# Side-chain requirements for a minibinder against FlbT

A protein surface that mixes nonpolar side chains with exposed polar groups sets a binder two competing tasks: it must exclude water from the former while replacing the hydrogen bonds that water makes to the latter. The site considered here, on the flagellar biosynthesis repressor FlbT from Rhodobacterales, is such a surface, formed by helices and their adjoining loops. All structures and binding outcomes described below are computed predictions rather than measurements.

Target sequence: MALRLTLKPNEKIVINGCVIRNADRRQMLTIENHADIVRGVDLLDEGEAGSPVKNVYFFIQTALLTPAVRDELIPVIHKDLAKLVPVFHEEIGGHIFEAANHVSCRDFYKAMRALRPLIQYEARLLDMLQGKSDDAQVSAAAE

Starting sequence of the 63-residue minibinder: QNSGRKLTEEGRRLIYEAAEKIENGDFKSRQELLDYVHERSGLSKNQFYDAFRLLYFILYYFQ

The predicted pose of the binder on its target:
């Protein structure tokens, strides 16, 4: 059950809720027992939570990392997840129910993992709406 | 800061234009609406409805 991790310089990683920052060199760790690991690329900064799904993800992340506010955040997370259920069609919306179940079990790590596909989908939708496929021929060109 | 809001403003215009056409009765069928949206945006049926509801949700939030 050993896991080998290669850490980039200055990479932040969370192991079982413990936040660890790597030094300025590439390092390799072997994790010999089971651990819940969140890589730095899966952590959001507050400024990156600019969409509904990312906002809930950030609250779940905060509940994972900050025990002092955890009990306060759990009902907020459930309320926000419930508001998102009617937004997405059933196949995509299933990720919300998985995340909610994990939050109820206080497994915030698994809740974050459950939402990752939905974050990617949300980002794709917003990208497509912004650009109109980069075929910007419509309308503004009224002669 | 407001990156998410900037990204949705252009999509907001598309959704408002489509909503206005729906209210005016400009589409004879659901398929005609989907074709209009696909031609303007490239969105599939599920993506359009998800995007419509997502943008409505964002507007309601007023970040």
């Amino acid at each position: 059950m050993a896991l080998r991790l290669t850490l980039k310089p200055n990479e932040k990683i969370v192991i079982n809720g413990c936040v660890i920052r790597n030094a300025d060199r590439r390092q390799m760790l072997t994790i010999e027992n089971h651990a819940d690991i969140v890589r730095g690329v899966d952590l959001l900064d507050e400024g990156e939570a600019g969409s509904p799904v990312k906002n809930v993800y950030f609250f779940i992340q905060t509940a994972l990392l900050t025990p002092a506010v955890r009990d306060e955040l759990i009902p907020v997370i459930h309320k926000d997840l419930a508001k998102l259920v009617p937004v997405f069609h059933e196949e995509i919306g299933g990720h919300i129910f998985e995340a909610a179940n994990h939050v109820s079990c206080r497994d915030f790590y698994k809740a974050m993992r459950a939402l990752r596909p939905l974050i990617q989908y949300e980002a794709r939708l917003l990208d497509m709406l912004q650009g109109k496929s980069d075929d910007a021929q419509v309308s503004a060109a009224a002669e | 800061q407001n990156s998410g809001r900037k990204l949705t403003e252009e999509g907001r215009r598309l959704i408002y234009e489509a909503a206005e056409k729906i209210e005016n009765g400009d589409f004879k069928s659901r398929q005609e609406l989907l074709d209009y949206v696909h031609e303007r945006s490239g969105l599939s049926k599920n993506q359009f409805y998800d995007a419509f509801r997502l943008l409505y949700f964002i507007l309601y939030y007023f970040q």

The binder meets the target mainly through its third helix. Each variant is compared with the parent sequence, meaning the best design available when that variant is made.

## The face of helix 3 and its flanks

The first variant is Q1I+R53L. Binder Gln1 has no lasting contact with the target, whereas Arg53 rests against target Val87 and hydrogen-bonds to the backbone of Pro86 and Val87. The pair is predicted to weaken binding. No reliable bound arrangement emerges. Leucine has no side-chain donor for backbone carbonyls, which is a plausible cause, although the two edits are not separated.

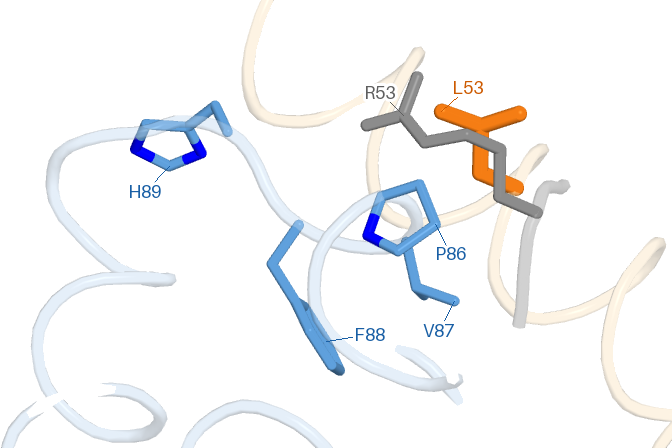
R53L beside target Pro86, Val87, Phe88 and His89, with the old side chain in gray, the new one in orange and target residues in blue. In every panel, a dashed line is a polar contact in that particular model; the text counts only contacts that most of the models share.

L43K+D50L replaces binder Leu43, a loop residue lying against target Met128, and binder Asp50, which contacts target Phe88, His89 and Tyr121. The aspartate hydrogen-bonds to the latter two side chains and to the His89 backbone. The result is a predicted loss, and the binder's placement becomes uncertain. Either edit could be responsible, since one puts a charge beside methionine and the other removes a hydrogen-bond acceptor.

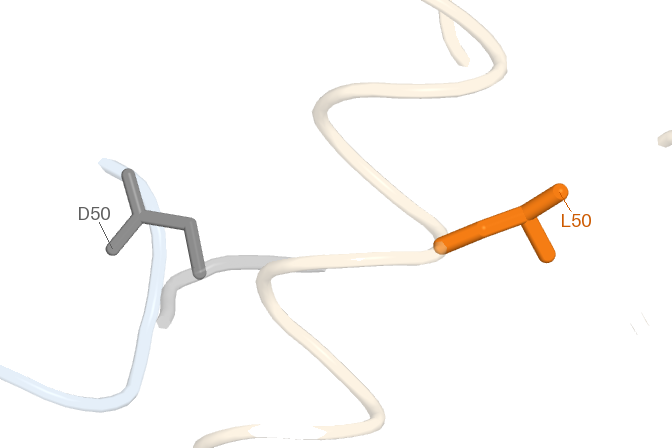
D50L, with the old binder superimposed on the new pose.

In L55Y+F57Q, the edited binder residues are Leu55, which only grazes target Leu126 and Leu129, and Phe57, which sits among target Pro52, Lys83, Leu84 and Val87. By the model, this variant is less likely to bind. Its contacts cannot be assigned with confidence, but polar glutamine is probably a poor substitute for a ring on this largely nonpolar patch.

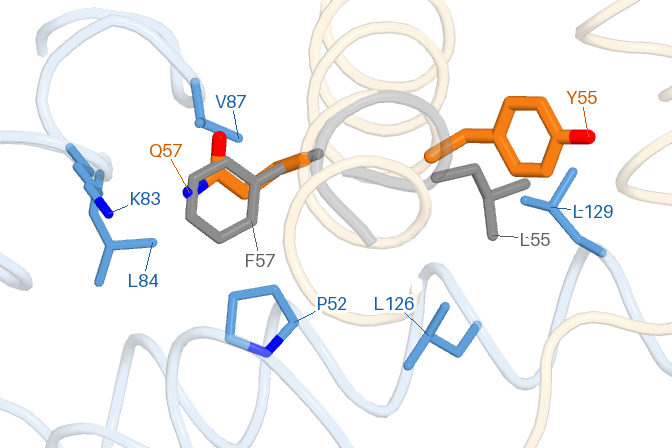
L55Y+F57Q with target Pro52, Lys83, Leu84, Val87, Leu126 and Leu129.

N46Y+D50S alters two binder neighbours of target His89: Asn46, which leans against it, and Asp50, which hydrogen-bonds to it from one helical turn away. The combination is predicted to be damaging and yields no well-defined complex. Adding a bulky ring while shortening the aspartate may disturb the fit around the histidine, but the share of each edit is unknown.

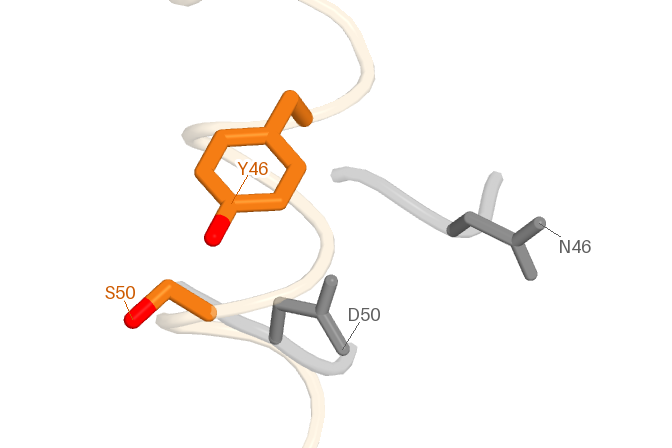
N46Y+D50S, with the old binder overlaid on the new pose.

G42H+F57D changes binder Gly42, a loop residue in marginal contact with target Met128, together with Phe57, which covers the target patch around Pro52 and Val87. These edits are predicted to destabilize the complex, and the model settles on no dependable arrangement. Burying a carboxylate among nonpolar groups is costly and may explain the result, though the loop could also miss the flexibility of glycine.

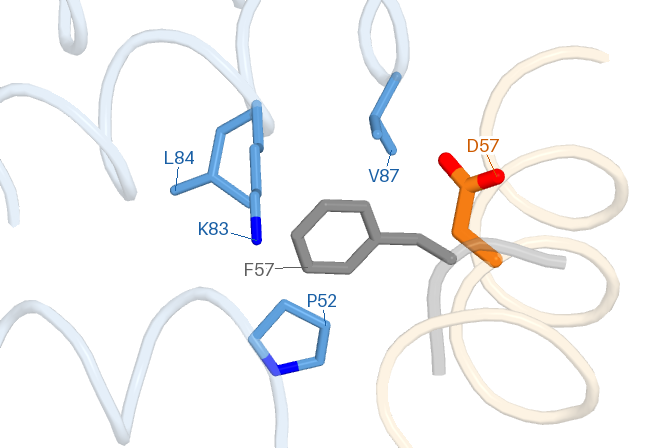
F57D with target Pro52, Lys83, Leu84 and Val87.

With N46M+D50N, binder Asn46 and Asp50, both in contact with target His89, are again replaced together. Binding is predicted to weaken, and no trustworthy contacts remain to inspect. Asparagine keeps the shape of aspartate but exchanges an acceptor oxygen for a donor group, which might upset the local hydrogen bonds. The methionine could equally be the cause.

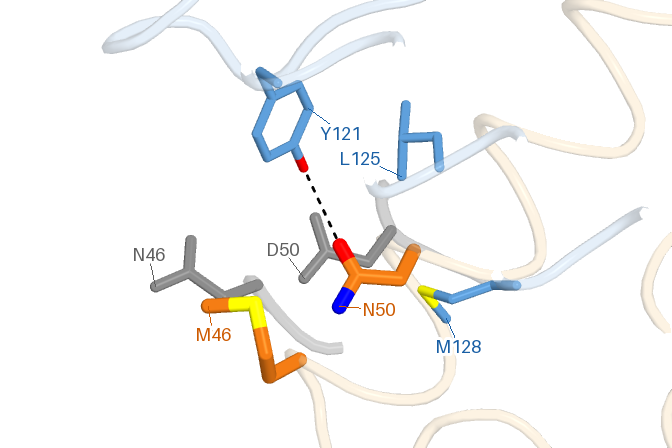
N46M+D50N with target Tyr121, Leu125 and Met128, the old binder laid over the new pose.

S41I+D50G pairs an edit at binder Ser41, a helix 2 residue without a persistent target contact, with removal of the Asp50 side chain that bridges target His89 and Tyr121. A predicted loss follows, with the binding mode left unresolved. Glycine offers no side-chain hydrogen bond and tends to loosen helices, so it is the likelier cause. The starting design remains the parent sequence.

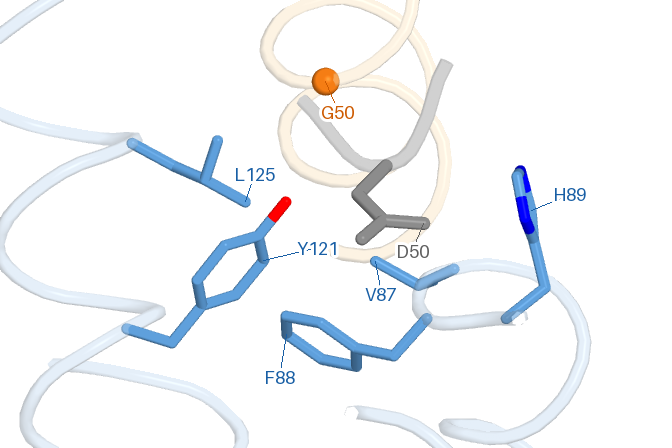
D50G with target Val87, Phe88, His89, Tyr121 and Leu125.

## Along the target helix bearing Tyr121

Q47L+Y61E edits binder Gln47, which lies across target Tyr121, Leu125 and Met128, and binder Tyr61, which makes no regular contact. This variant is predicted to strengthen binding and becomes the parent sequence. Leu47 meets target Tyr121, Arg124 and Leu125, while Glu61 stays off the interface. The binder also shifts, bringing its Ile15 against target Leu129 and its Asp50 against target Leu125. Leucine probably suits this nonpolar helix face better than an amide does, although a contribution from Glu61 cannot be excluded.

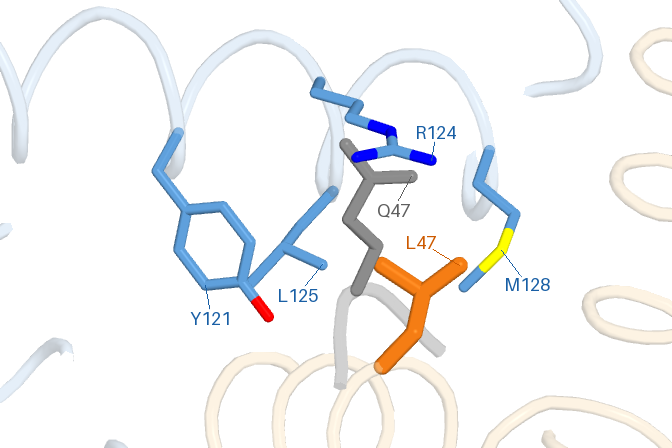
Q47L with target Tyr121, Arg124, Leu125 and Met128.

N2Y+R5P lies in the binder's N-terminal loop, where Asn2 has no settled partner and Arg5 only brushes target Val138. The edits are predicted to be tolerated, with no clear advantage, and are not kept. In a shifted pose, binder Pro5 contacts target Arg124 and binder Leu7 reaches target Met128, while Tyr2 remains unengaged. Extra contacts at the rim evidently do not guarantee a predicted gain.

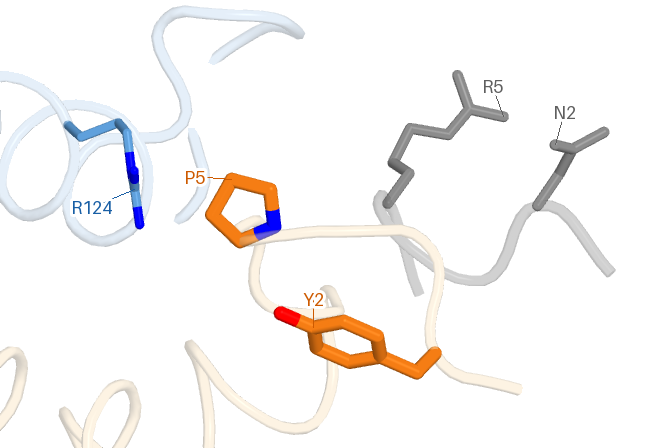
N2Y+R5P with target Arg124, the old binder superimposed on the new pose.

K6N+D50F replaces binder Lys6, which has no stable contact, and Asp50, which now touches target Leu125 as well as Phe88, His89 and Tyr121. The predicted loss is large, and the model cannot place the binder reliably. A phenyl ring may crowd this position while leaving the polar groups of target His89 and Tyr121 without a partner.

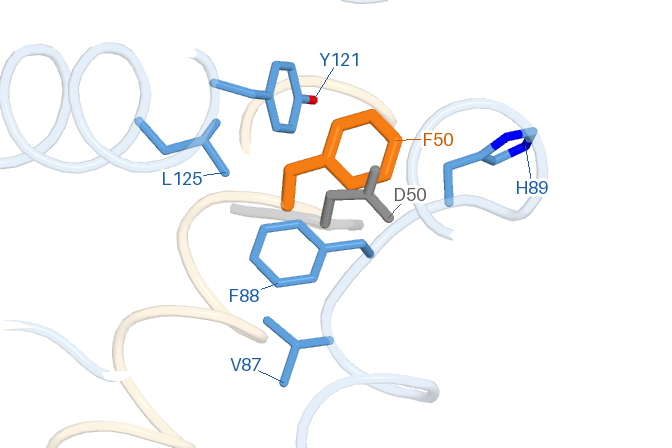
D50F with target Val87, Phe88, His89, Tyr121 and Leu125.

R5V+V37A combines an edit at binder Arg5, with its glancing contact to target Val138, and one at binder Val37, a helix 2 residue outside the interface. By the model, this variant is far more likely to bind, and both edits pass into the parent sequence. Val5 only skims target Arg124 and Asp134, and Ala37 has no consistent contact. The pose changes, however: binder Leu7 settles against target Met128 and Leu129, and binder Tyr16 hydrogen-bonds to the Leu129 backbone. The edited residues' own contacts do not explain so large an effect. An indirect improvement in seating is plausible, but it cannot be assigned to either edit alone.

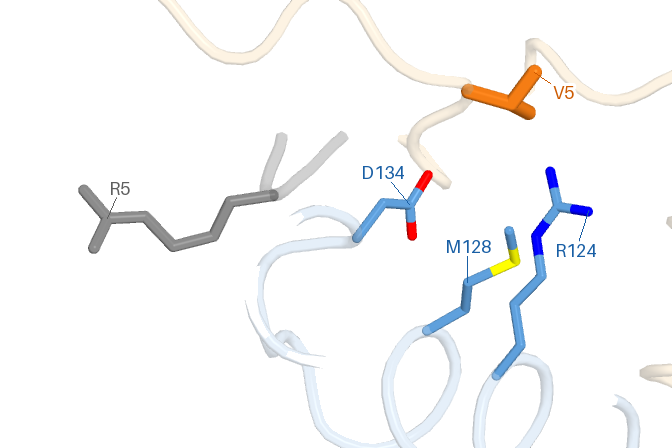
R5V with target Arg124, Met128 and Asp134, the old binder overlaid on the new pose.

## The Leu129 rim and the central contacts

N2G+L55H changes binder Asn2, still without a partner, and Leu55, which now rests on target Leu129. Predicted binding is essentially unchanged, so the parent sequence stands. His55 preserves the Leu129 contact and Gly2 adds none, suggesting that position 55 is exposed enough to accept a more polar side chain.

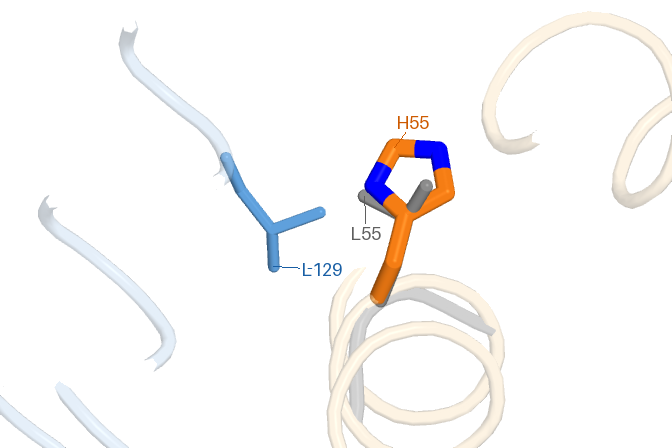
L55H with target Leu129.

In A51R+F62N, binder Ala51 is initially in faint contact with target Leu125 and Leu129, and Phe62, in the binder's C-terminal loop, covers target Ser51, Pro52 and Asn55. The pair is predicted to be severely damaging. No credible complex is obtained. Arginine may be too large for the space beside the target leucines, asparagine may surrender useful aromatic surface, or both effects may operate.

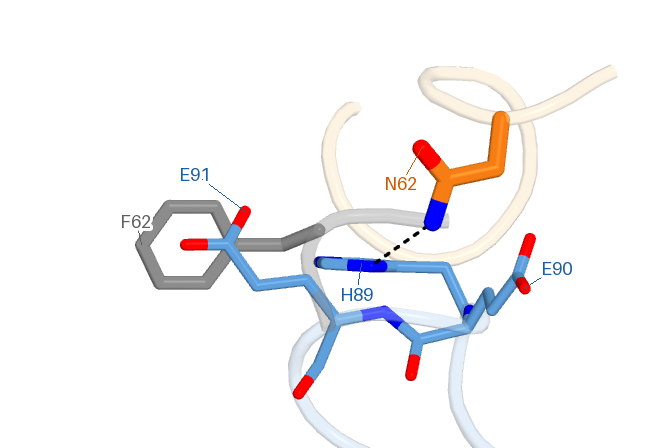
F62N with target His89, Glu90 and Glu91, the old binder laid over the new pose.

D50L+F57L substitutes leucine for binder Asp50, the hydrogen-bond partner of target His89 and Tyr121, and for Phe57, which spans target Pro52, Lys83, Leu84 and Val87. This is predicted to destabilize the complex greatly. Leu50 touches target Phe88, Tyr121 and Leu125 but forms none of the hydrogen bonds, and Leu57 reaches only Pro52 and Val87. As the binder moves, its Leu47 loses target Tyr121 and Leu125, and its Leu55 loses Leu129. Nonpolar character alone appears insufficient across these two positions.

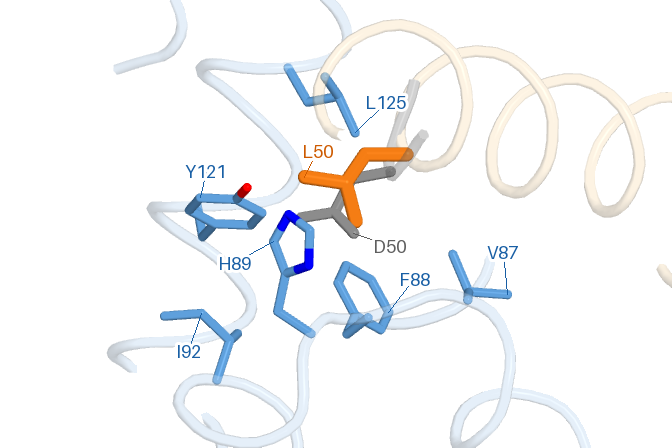
D50L with target Val87, Phe88, His89, Ile92, Tyr121 and Leu125.

D50S+L55I shortens the same hydrogen-bonding aspartate and exchanges binder Leu55, against target Leu129, for its isomer. The variant is predicted to be tolerated, but does not displace the parent sequence. Ser50 retains the hydrogen bond to the target His89 backbone and contacts Tyr121 and Leu125. Ile55 stays on Leu129, although binder Leu43 leaves target Met128. A charge at position 50 thus seems dispensable here, perhaps because the backbone bond survives. The earlier predicted loss with N46Y+D50S may reflect the tyrosine or the different parent sequence.

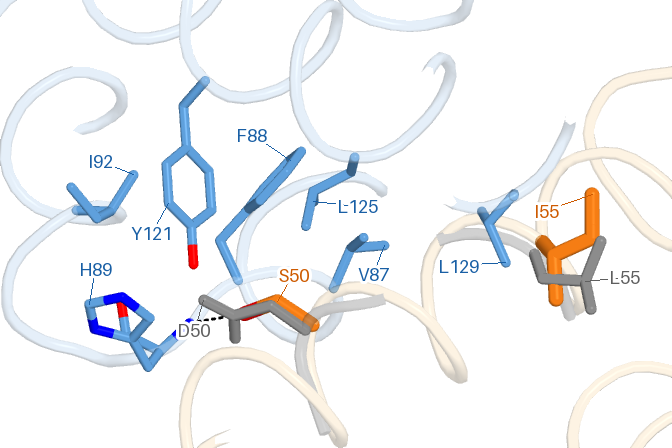
D50S+L55I with target residues including Phe88, His89, Tyr121, Leu125 and Leu129.

R12K+Y16L concerns binder helix 1, where Arg12 contacts target Leu129 and Gly131, and Tyr16 both touches Leu129 and hydrogen-bonds to its backbone. The model finds neither gain nor loss, and the edits are not carried forward. Lys12 makes only light contact with target Met128 through Gly131, and Leu16 has no enduring contact. The Tyr16 hydrogen bond is therefore unlikely to account by itself for the predicted gain with R5V+V37A.

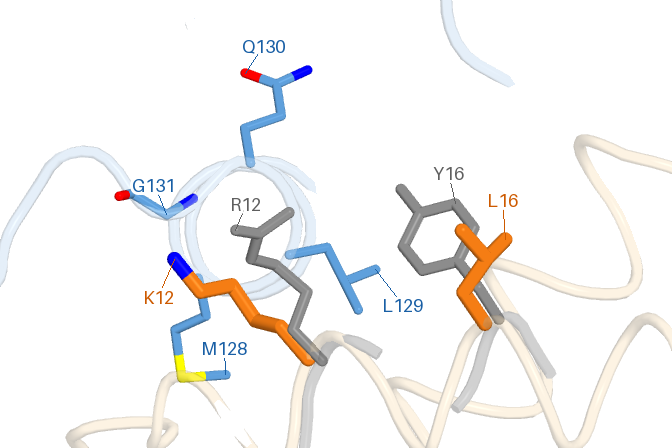
R12K+Y16L with target Met128, Leu129, Gln130 and Gly131.

## The interface as a whole

The best design carries R5V+V37A+Q47L+Y61E. By the model, it is far more likely to bind than the starting design, and its interface is predicted with confidence.

Final sequence: QNSGVKLTEEGRRLIYEAAEKIENGDFKSRQELLDYAHERSGLSKNLFYDAFRLLYFILYEFQ

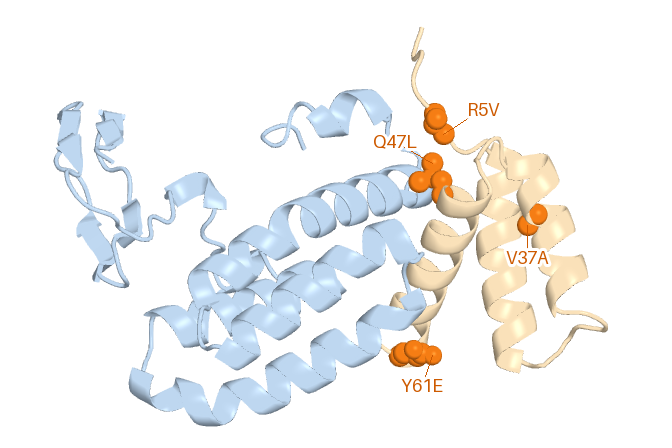
The final complex, with the target in pale blue, the binder in pale orange and side chains that differ from the start as orange spheres.

The predictions favor a binder helix with a polar centre and nonpolar flanks. Binder position 50 is best served by a small side chain that hydrogen-bonds to the target His89 backbone: aspartate or, in the improved background, serine. Nearby, binder Asn46 contacts His89 and Arg53 bonds to the backbone of target Pro86 and Val87. The favored flanks are binder Leu47 against target Tyr121, Leu125 and Met128, and aromatic Phe57 and Phe62 around target Pro52. Binder Leu54 and Ile58 extend this nonpolar face and Leu7 covers target Met128 and Leu129, although none of the three is tested by an edit. Binder positions 2, 12, 16 and 55 appear more permissive.

The predictions disfavor leucine, phenylalanine or glycine at binder position 50, smaller or polar replacements for the two phenylalanines, loss of Arg53, a large charged residue in place of Ala51, and changing positions 46 and 50 together. Because every variant carries two edits, each preference for a single position remains an inference.